# Nanobody design against proteinase inhibitor I13

The target is proteinase inhibitor I13 from Asteraceae.

Target sequence: MNKVCAWMINTGKDSWPELVGAKGEAAAATIEKENPLVNAIVILEGTPTPRDFRCDRVWVWVNDKGVVTRTPIIT

Starting nanobody, numbered sequentially: QVQLVESGGGLVQVGGSLRLSCVVSGSVSKYPLMGWYRQAPGKRREMVADISSTGYAGYAGSVKGRFTISRDNAKKTSYLQMNNVKPEDTGVYYCRLISYRDYWGQGTQVTVSS

Here is the predicted structure of the unmutated complex.
């Protein structure tokens, strides 16, 4: 996946498995702090997403309680 | 409650330009994705453009080079600048916001006439 984002190859973190179980807004803030080149978007499980791939986007999937349910990754 | 209101639709001649606006009201996350979709009669709704809160924009191939999406985060507004419009651009244009869940506007009609 890092190769699709060539300008980001040298810049950092593209996956946050440690944030599963955190509150979604806190996870989004952590993601943007750790990689300031991405926009972290908190999204409820089941919401349809665009089918494209982006180098500046991380989906932060949450359940009804706002808790992160999937490893956030650049997609 | 979150509401999206589109404006700027109407009649435009082939080759002309039109600018659509979408204003978001209500509480949203700090990191929304804003977008525009369109639907012609008898066709499914298709993505036209979207833009991240950091300004990274994506476009459908059919509009690339002719349409530009932008956003004003302070006004909670996205814009779709439609240039060099073609008959196939006719349809209802919907604003979309992904902020915790997806939200849709009511749609605004764009009609391209020759």
């Amino acid at each position: 996946m890092n190769k699709v984002c060539a300008w980001m190859i040298n810049t950092g973190k593209d996956s946050w498995p440690e944030l599963v179980g955190a509150k979604g807004e806190a996870a989004a803030a952590t993601i943007e702090k750790e990689n300031p080149l991405v926009n972290a978007i908190v999204i409820l499980e089941g919401t349809p997403t665009p089918r494209d791939f982006r180098c500046d986007r991380v989906w932060v999937w949450v359940n009804d309680k706002g808790v992160v349910t999937r490893t956030p990754i650049i997609t | 409650q979150v509401q999206l209101v589109e404006s700027g639709g109407g009649l435009v001649q082939v080759g002309g330009s039109l600018r659509l606006s979408c204003v978001v009201s209500g509480s949203v996350s700090k990191y929304p994705l804003m977008g525009w979709y369109r639907q012609a009669p008898g066709k499914r709704r298709e993505m036209v453009a979207d833009i991240s809160s950091t300004g990274y924009a994506g476009y459908a191939g059919s509009v690339k080079g002719r349409f530009t999406i932008s956003r004003d985060n302070a006004k909670k507004t996205s814009y779709l600048q439609m240039n060099n419009v073609k008959p196939e651009d006719t349809g209802v244009y919907y604003c979309r916001l992904i902020s915790y869940r997806d939200y849709w506007g009511q749609g605004t009609q764009v009609t391209v006439s020759s």

All structures and binding changes here are computed predictions, not measurements.

## Around the three CDR loops

Q: The starting binder has no reliably modelled pose, so its CDR2 residue D50 has no known partner. Is D50K predicted to gain affinity?

A: No, predicted affinity falls. The swap reverses a charge, but the pose stays uncertain and no contact explains the loss.

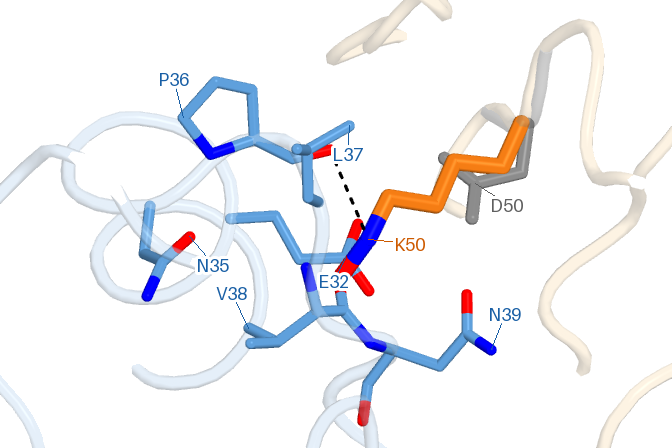
D50K near target E32, L37 and N39, with the old binder laid onto the new pose; old side chains are gray, new ones orange and target residues blue. The close-ups each come from a single predicted structure, whose polar contacts are dashed; a bond that most other predictions lack is treated as absent in the text.

Q: Binder Y56, also in CDR2, has no established contacts. What does Y56W do to the modelled strength of the complex?

A: Nothing notable. A larger aromatic ring leaves the binder's placement unresolved.

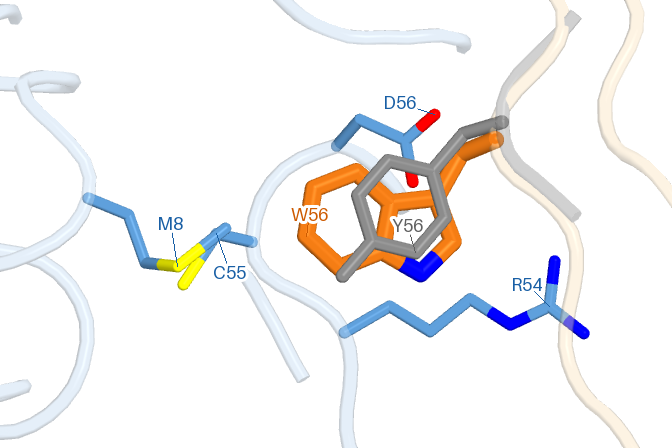
Y56W with target M8, R54, C55 and D56.

Q: Binder Y31 in CDR1 and S99 in CDR3 likewise lack known partners. What happens to binding in the Y31F/S99A design?

A: It is predicted to go down. Each swap removes a hydroxyl, but without a dependable pose neither can be singled out.

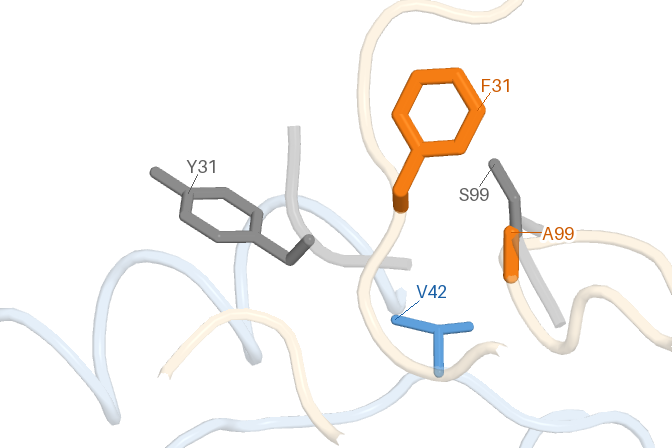
Y31F/S99A near target V42, with the old binder laid onto the new pose.

Q: How does R101I, at a binder CDR3 position with no assigned contacts, affect predicted binding?

A: Unfavourably. A long, charged side chain becomes a branched, hydrophobic one, and the still uncertain pose offers no reason for the loss.

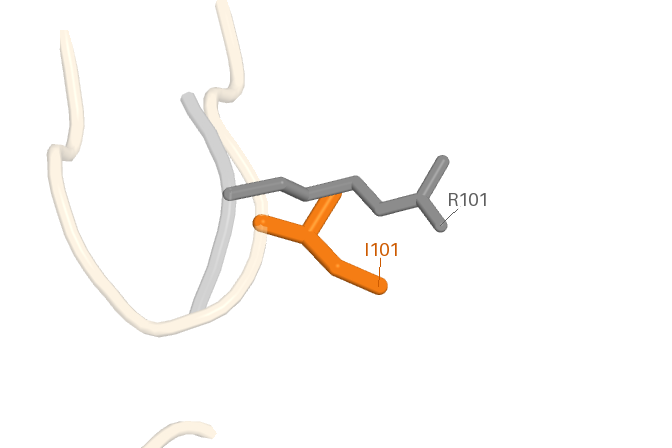
R101I, with the old binder laid onto the new pose and no target residue close enough to draw.

Q: Binder K30 in CDR1 and R96 at the base of CDR3 have no settled partners. How should K30S/R96T affect complex formation?

A: Complex formation is predicted to be disfavoured. The design sheds positive charge at both sites, though no reliable contacts show whether that is the cause.

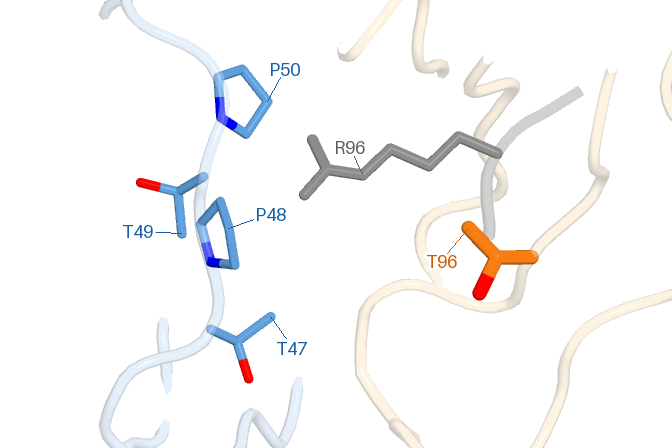
R96T with target T47, P48, T49 and P50.

Q: What is the expected affinity change for S99L alone, at that unplaced serine in the binder's CDR3?

A: None to speak of. The added hydrophobic bulk does not settle the pose.

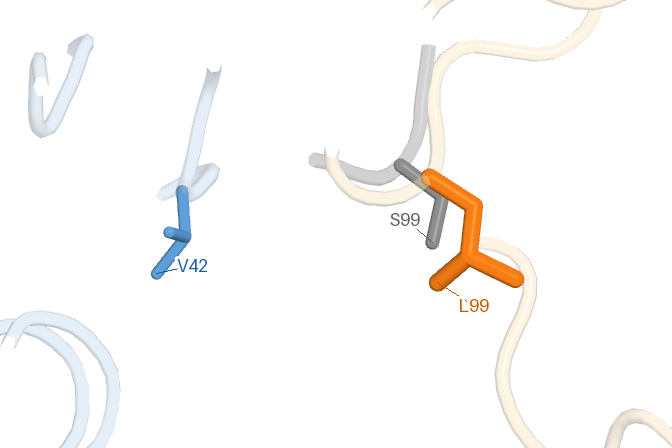
S99L with target V42.

Q: Binder S53 in CDR2 has no defined contacts yet. Is S53F predicted to raise affinity?

A: No, it is predicted to reduce it. A bulky ring may suit this position less than a small polar group, but no trustworthy pose confirms that.

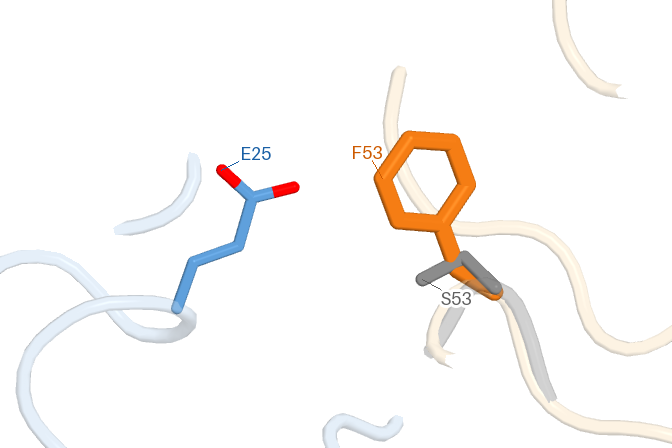
S53F near target E25, with the old binder laid onto the new pose.

Q: Its neighbour, binder S52, is equally unplaced. What does S52D do to the modelled strength of the complex?

A: It weakens it. Extra size or charge may be unwelcome here, although the pose remains too uncertain to say.

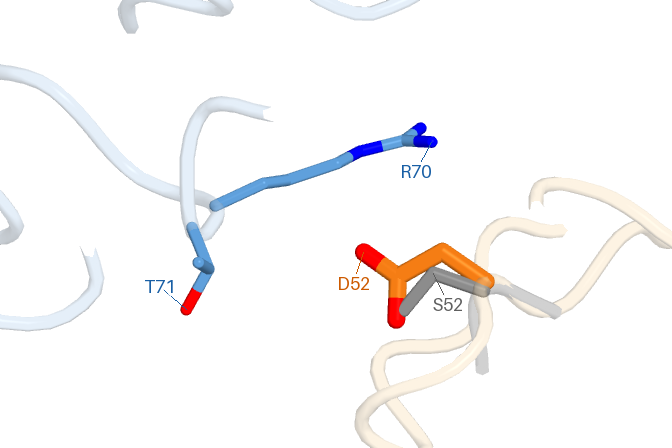
S52D near target R70 and T71, with the old binder laid onto the new pose.

Q: Binder A57 in CDR2 and I98 in CDR3 have no known partners. What happens to binding in the A57S/I98V design?

A: It is expected to go down. One swap adds a hydroxyl and the other shortens a hydrophobic side chain, and the unresolved pose cannot separate their effects.

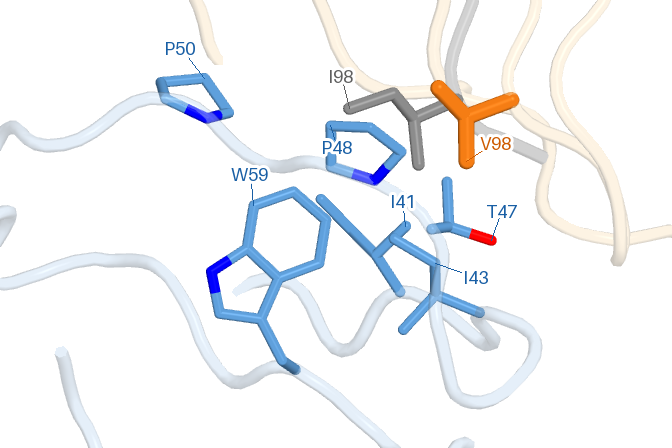
I98V with target I41, I43, P50 and W59.

Q: Binder S29 in CDR1 and Y100 in CDR3 have no established contacts. How does S29N/Y100R affect predicted binding?

A: The effect is about neutral, although specific contacts appear. Binder N29 lies against target E25 and hydrogen-bonds to it. Binder R100 forms a salt bridge with the same glutamate and a backbone hydrogen bond with target L44. Such polar contacts may only repay the cost of displacing water.

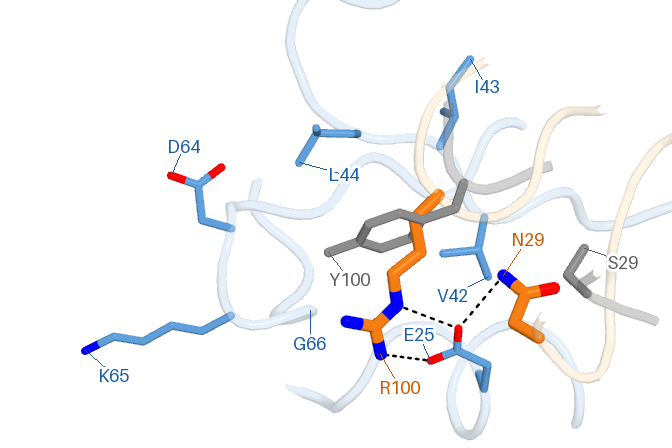
S29N/Y100R with target E25, V42, I43 and L44.

Q: The working design is still the starting sequence, with no known partner for its Y31. How should Y31H affect complex formation?

A: It is predicted to leave it essentially unaffected. A smaller polar ring seems tolerated, but gives no firm pose.

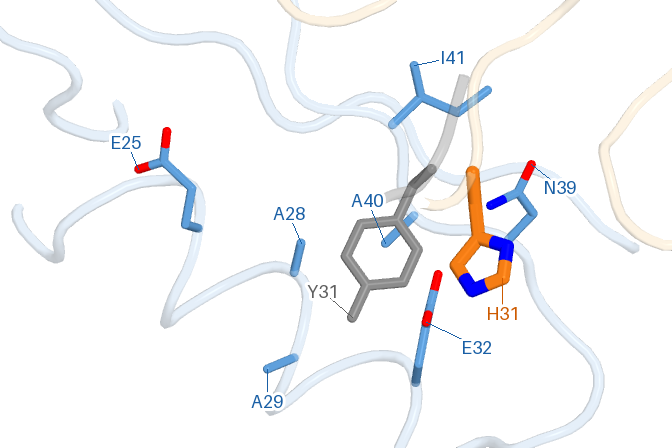
Y31H with target E25, E32, N39 and I41.

## The far end of CDR2

Q: Binder Y56 and G58 have no defined contacts in the starting design. What is the expected affinity change for Y56L/G58Q?

A: An increase, and this becomes the working design. Binder L56 rests against target D56, and its backbone hydrogen-bonds to target R54. Binder Q58 hydrogen-bonds to target D52, which glycine has no side chain to reach. Together they plausibly anchor CDR2 on this charged loop, though neither swap is tested alone.

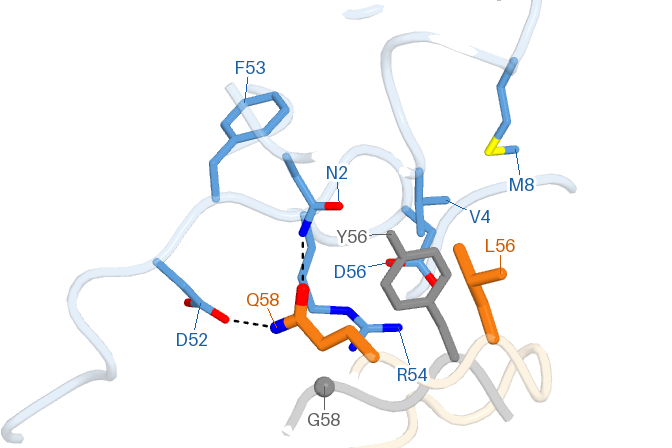
Y56L/G58Q with target M8, D52, R54 and D56.

Q: Binder Y31 now has a hydrogen bond to target N39 involving the backbone, while binder Q58 bonds to target D52. Is Y31L/Q58N predicted to gain affinity?

A: No, predicted affinity drops. Binder N58 keeps the bond to D52, but L31 holds no lasting contact. Elsewhere, binder P32 and D102 settle against target I41 and T47 respectively, while binder R96 leaves target P50 and binder Y100 loses its bond to T47. The binder seems to shift, and either swap could be responsible.

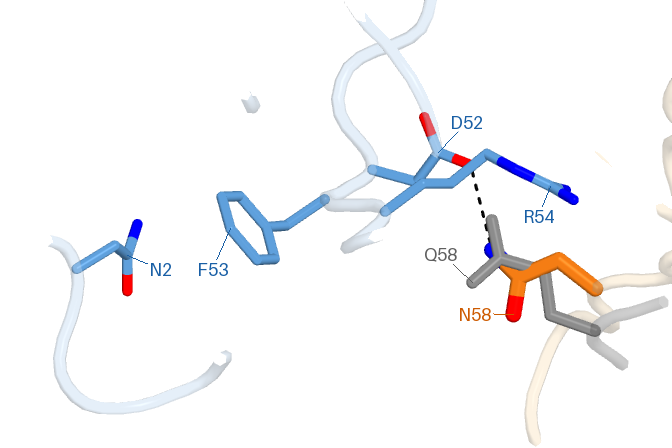
Q58N with target N2, D52, F53 and R54.

## CDR3 and CDR1

Q: Binder R96 lies against target P50. Binder Y100 pairs its backbone with target V42 and L44, has a backbone hydrogen bond to target T47, and presses against target L44 and V62. What does R96H/Y100I do to the modelled strength of the complex?

A: Nothing notable, so the swaps are not kept. Binder H96 makes no steady contact, but I100 retains all those hydrogen bonds and leans on target V42 instead. Binder D102 also meets target T47. Position 100 probably works largely through its backbone, which isoleucine supplies as well as tyrosine.

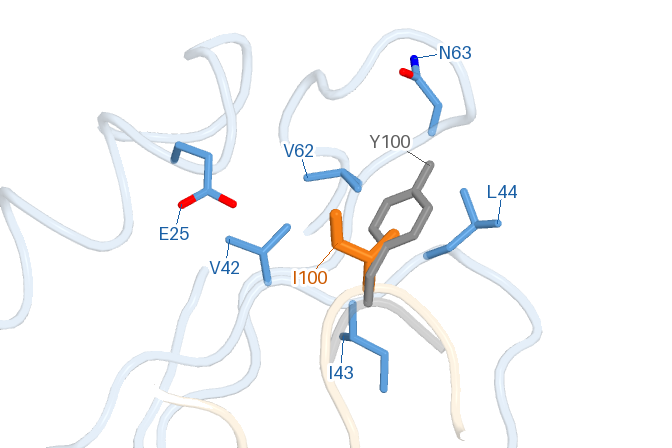
Y100I with target V42, I43, L44 and V62.

Q: Binder V28 in CDR1 has no persistent contact with the target. What happens to binding in the V28T design?

A: It is predicted to go up, and T28 joins the working design. Threonine makes no lasting contact either, so the interface does not explain the gain. A hydroxyl on a similarly shaped side chain might favour a useful loop conformation.

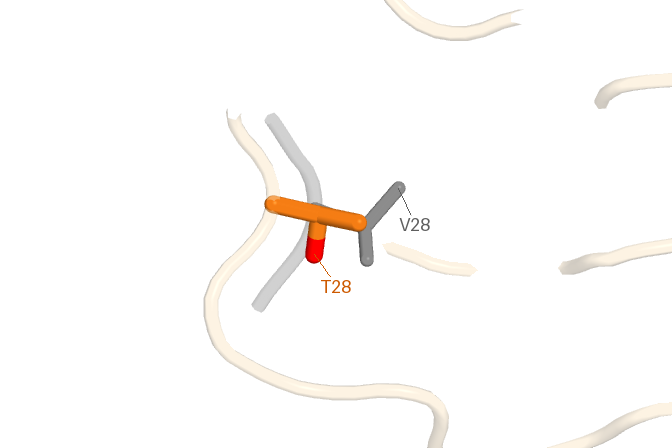
V28T, with no target residue close enough to draw.

## CDR2 and its neighbouring loops

Q: Binder S52 now sits against target N39 and hydrogen-bonds to target D56. How does S52K affect predicted binding?

A: Very unfavourably, and the binder no longer has a reliable pose. Lysine might seem a good partner for aspartate, but it probably cannot fit where serine does. The earlier loss with S52D also suggests that this position needs something small and uncharged.

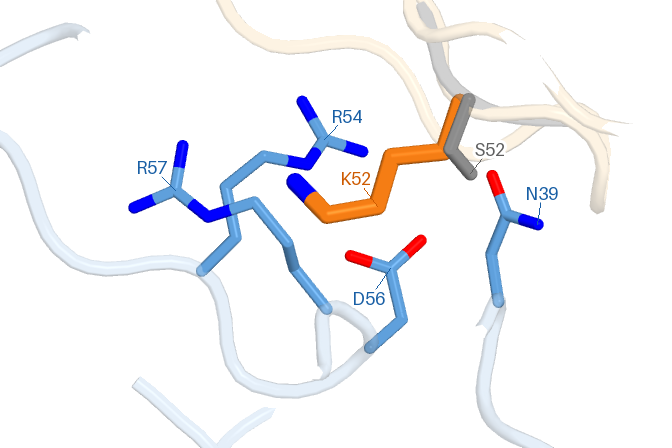
S52K with target N39, R54, D56 and R57, the variant laid onto the earlier design's pose.

Q: Binder P32 in CDR1 only grazes target N39. How should P32G affect complex formation?

A: Complex formation is predicted to be strongly favoured, and G32 is carried forward. Glycine merely brushes target N39 and I41, too little to explain so large a gain. Removing proline's rigid ring may let CDR1 relax so that neighbouring loops seat better.

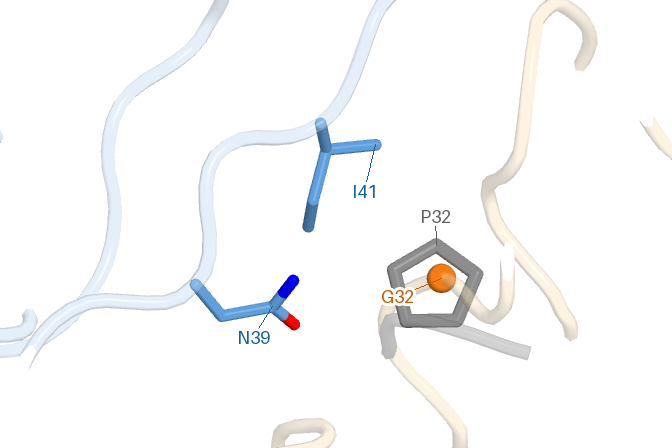
P32G with target N39 and I41.

Q: Binder L56 rests on target D56 and has a backbone hydrogen bond to target R54, while binder R101 just skims target L44 and T47. What is the expected affinity change for L56F/R101E?

A: A decrease. Binder F56 keeps leucine's contacts and also reaches target M8, and E101 skims the same residues as before, so no lost contact accounts for it. R101I also fared worse, hinting that the arginine matters, but the phenylalanine could contribute too.

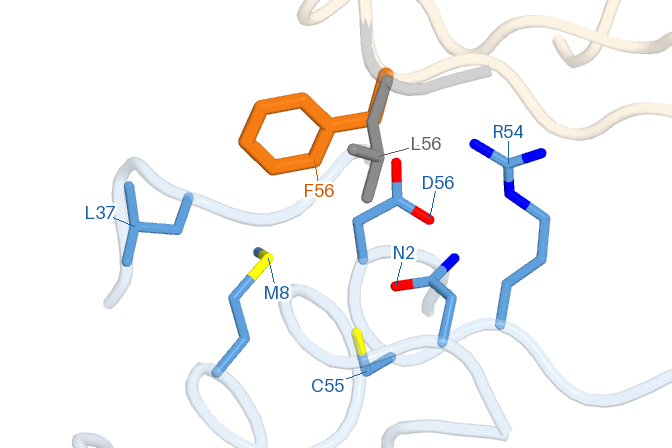
L56F with target M8, R54, C55 and D56.

Q: Binder K30 has no regular partner, and binder D102 only lightly meets target T47 and P48. Is K30R/D102V predicted to gain affinity?

A: No, predicted affinity is about unchanged, and the swaps are not kept. Binder R30 lies against target E25 and A28 and forms a salt bridge with target E32, while V102 remains marginal. Binder S29 gains a hydrogen bond to target E25, but binder Y100 loses its bond to target T47. The gains and the loss may cancel.

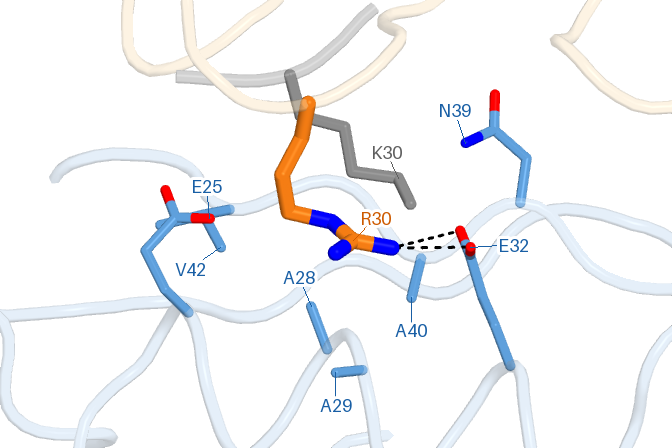
K30R with target E25, A28, A29 and E32.

## What this target wants

The best design is V28T/P32G/Y56L/G58Q. Its predicted binding is far better than the start's, and its interface is modelled with confidence.

Final sequence: QVQLVESGGGLVQVGGSLRLSCVVSGSTSKYGLMGWYRQAPGKRREMVADISSTGLAQYAGSVKGRFTISRDNAKKTSYLQMNNVKPEDTGVYYCRLISYRDYWGQGTQVTVSS

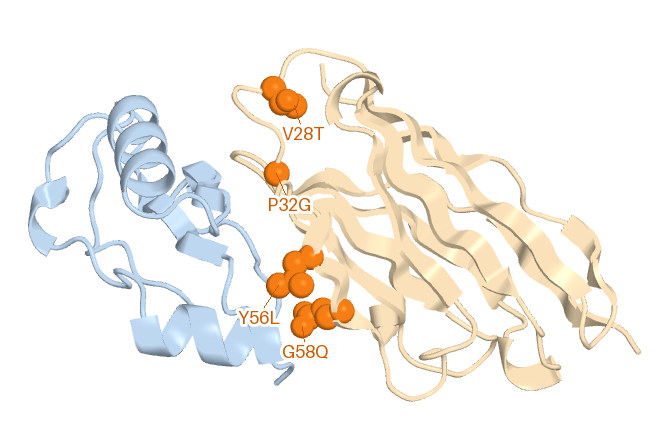
The whole final complex, with the target pale blue, the binder pale orange and side chains that differ from the start as orange spheres.

The predictions favour a mostly polar CDR2 against the target's N39 and its D52 to D56 loop. Binder S52 and T54 hydrogen-bond to target D56, and binder S53 to target N39, so small hydroxyl side chains suit this stretch. Target R54 forms a salt bridge with binder D50, even though target D52 lies near that acid. R54 also lies against binder L33 and Q58 and bonds to the backbone at binder L56. Leucine at 56 and a glutamine at 58 that reaches target D52 are favoured as a pair.

In CDR3, the predictions favour hydrophobic side chains and backbone pairing. Binder I98 nestles against target I43, P50 and W59. Binder position 100 pairs with the backbone of target V42 and L44, and accommodates tyrosine or, alongside R96H, isoleucine. In CDR1, glycine at 32 and threonine at 28 are favoured despite little or no direct contact.

The predictions argue against charge or bulk at binder 52, a large ring at 53, charge reversal at 50 and replacing R101. Designs that add salt bridges to target E25 or E32 bring no net predicted gain.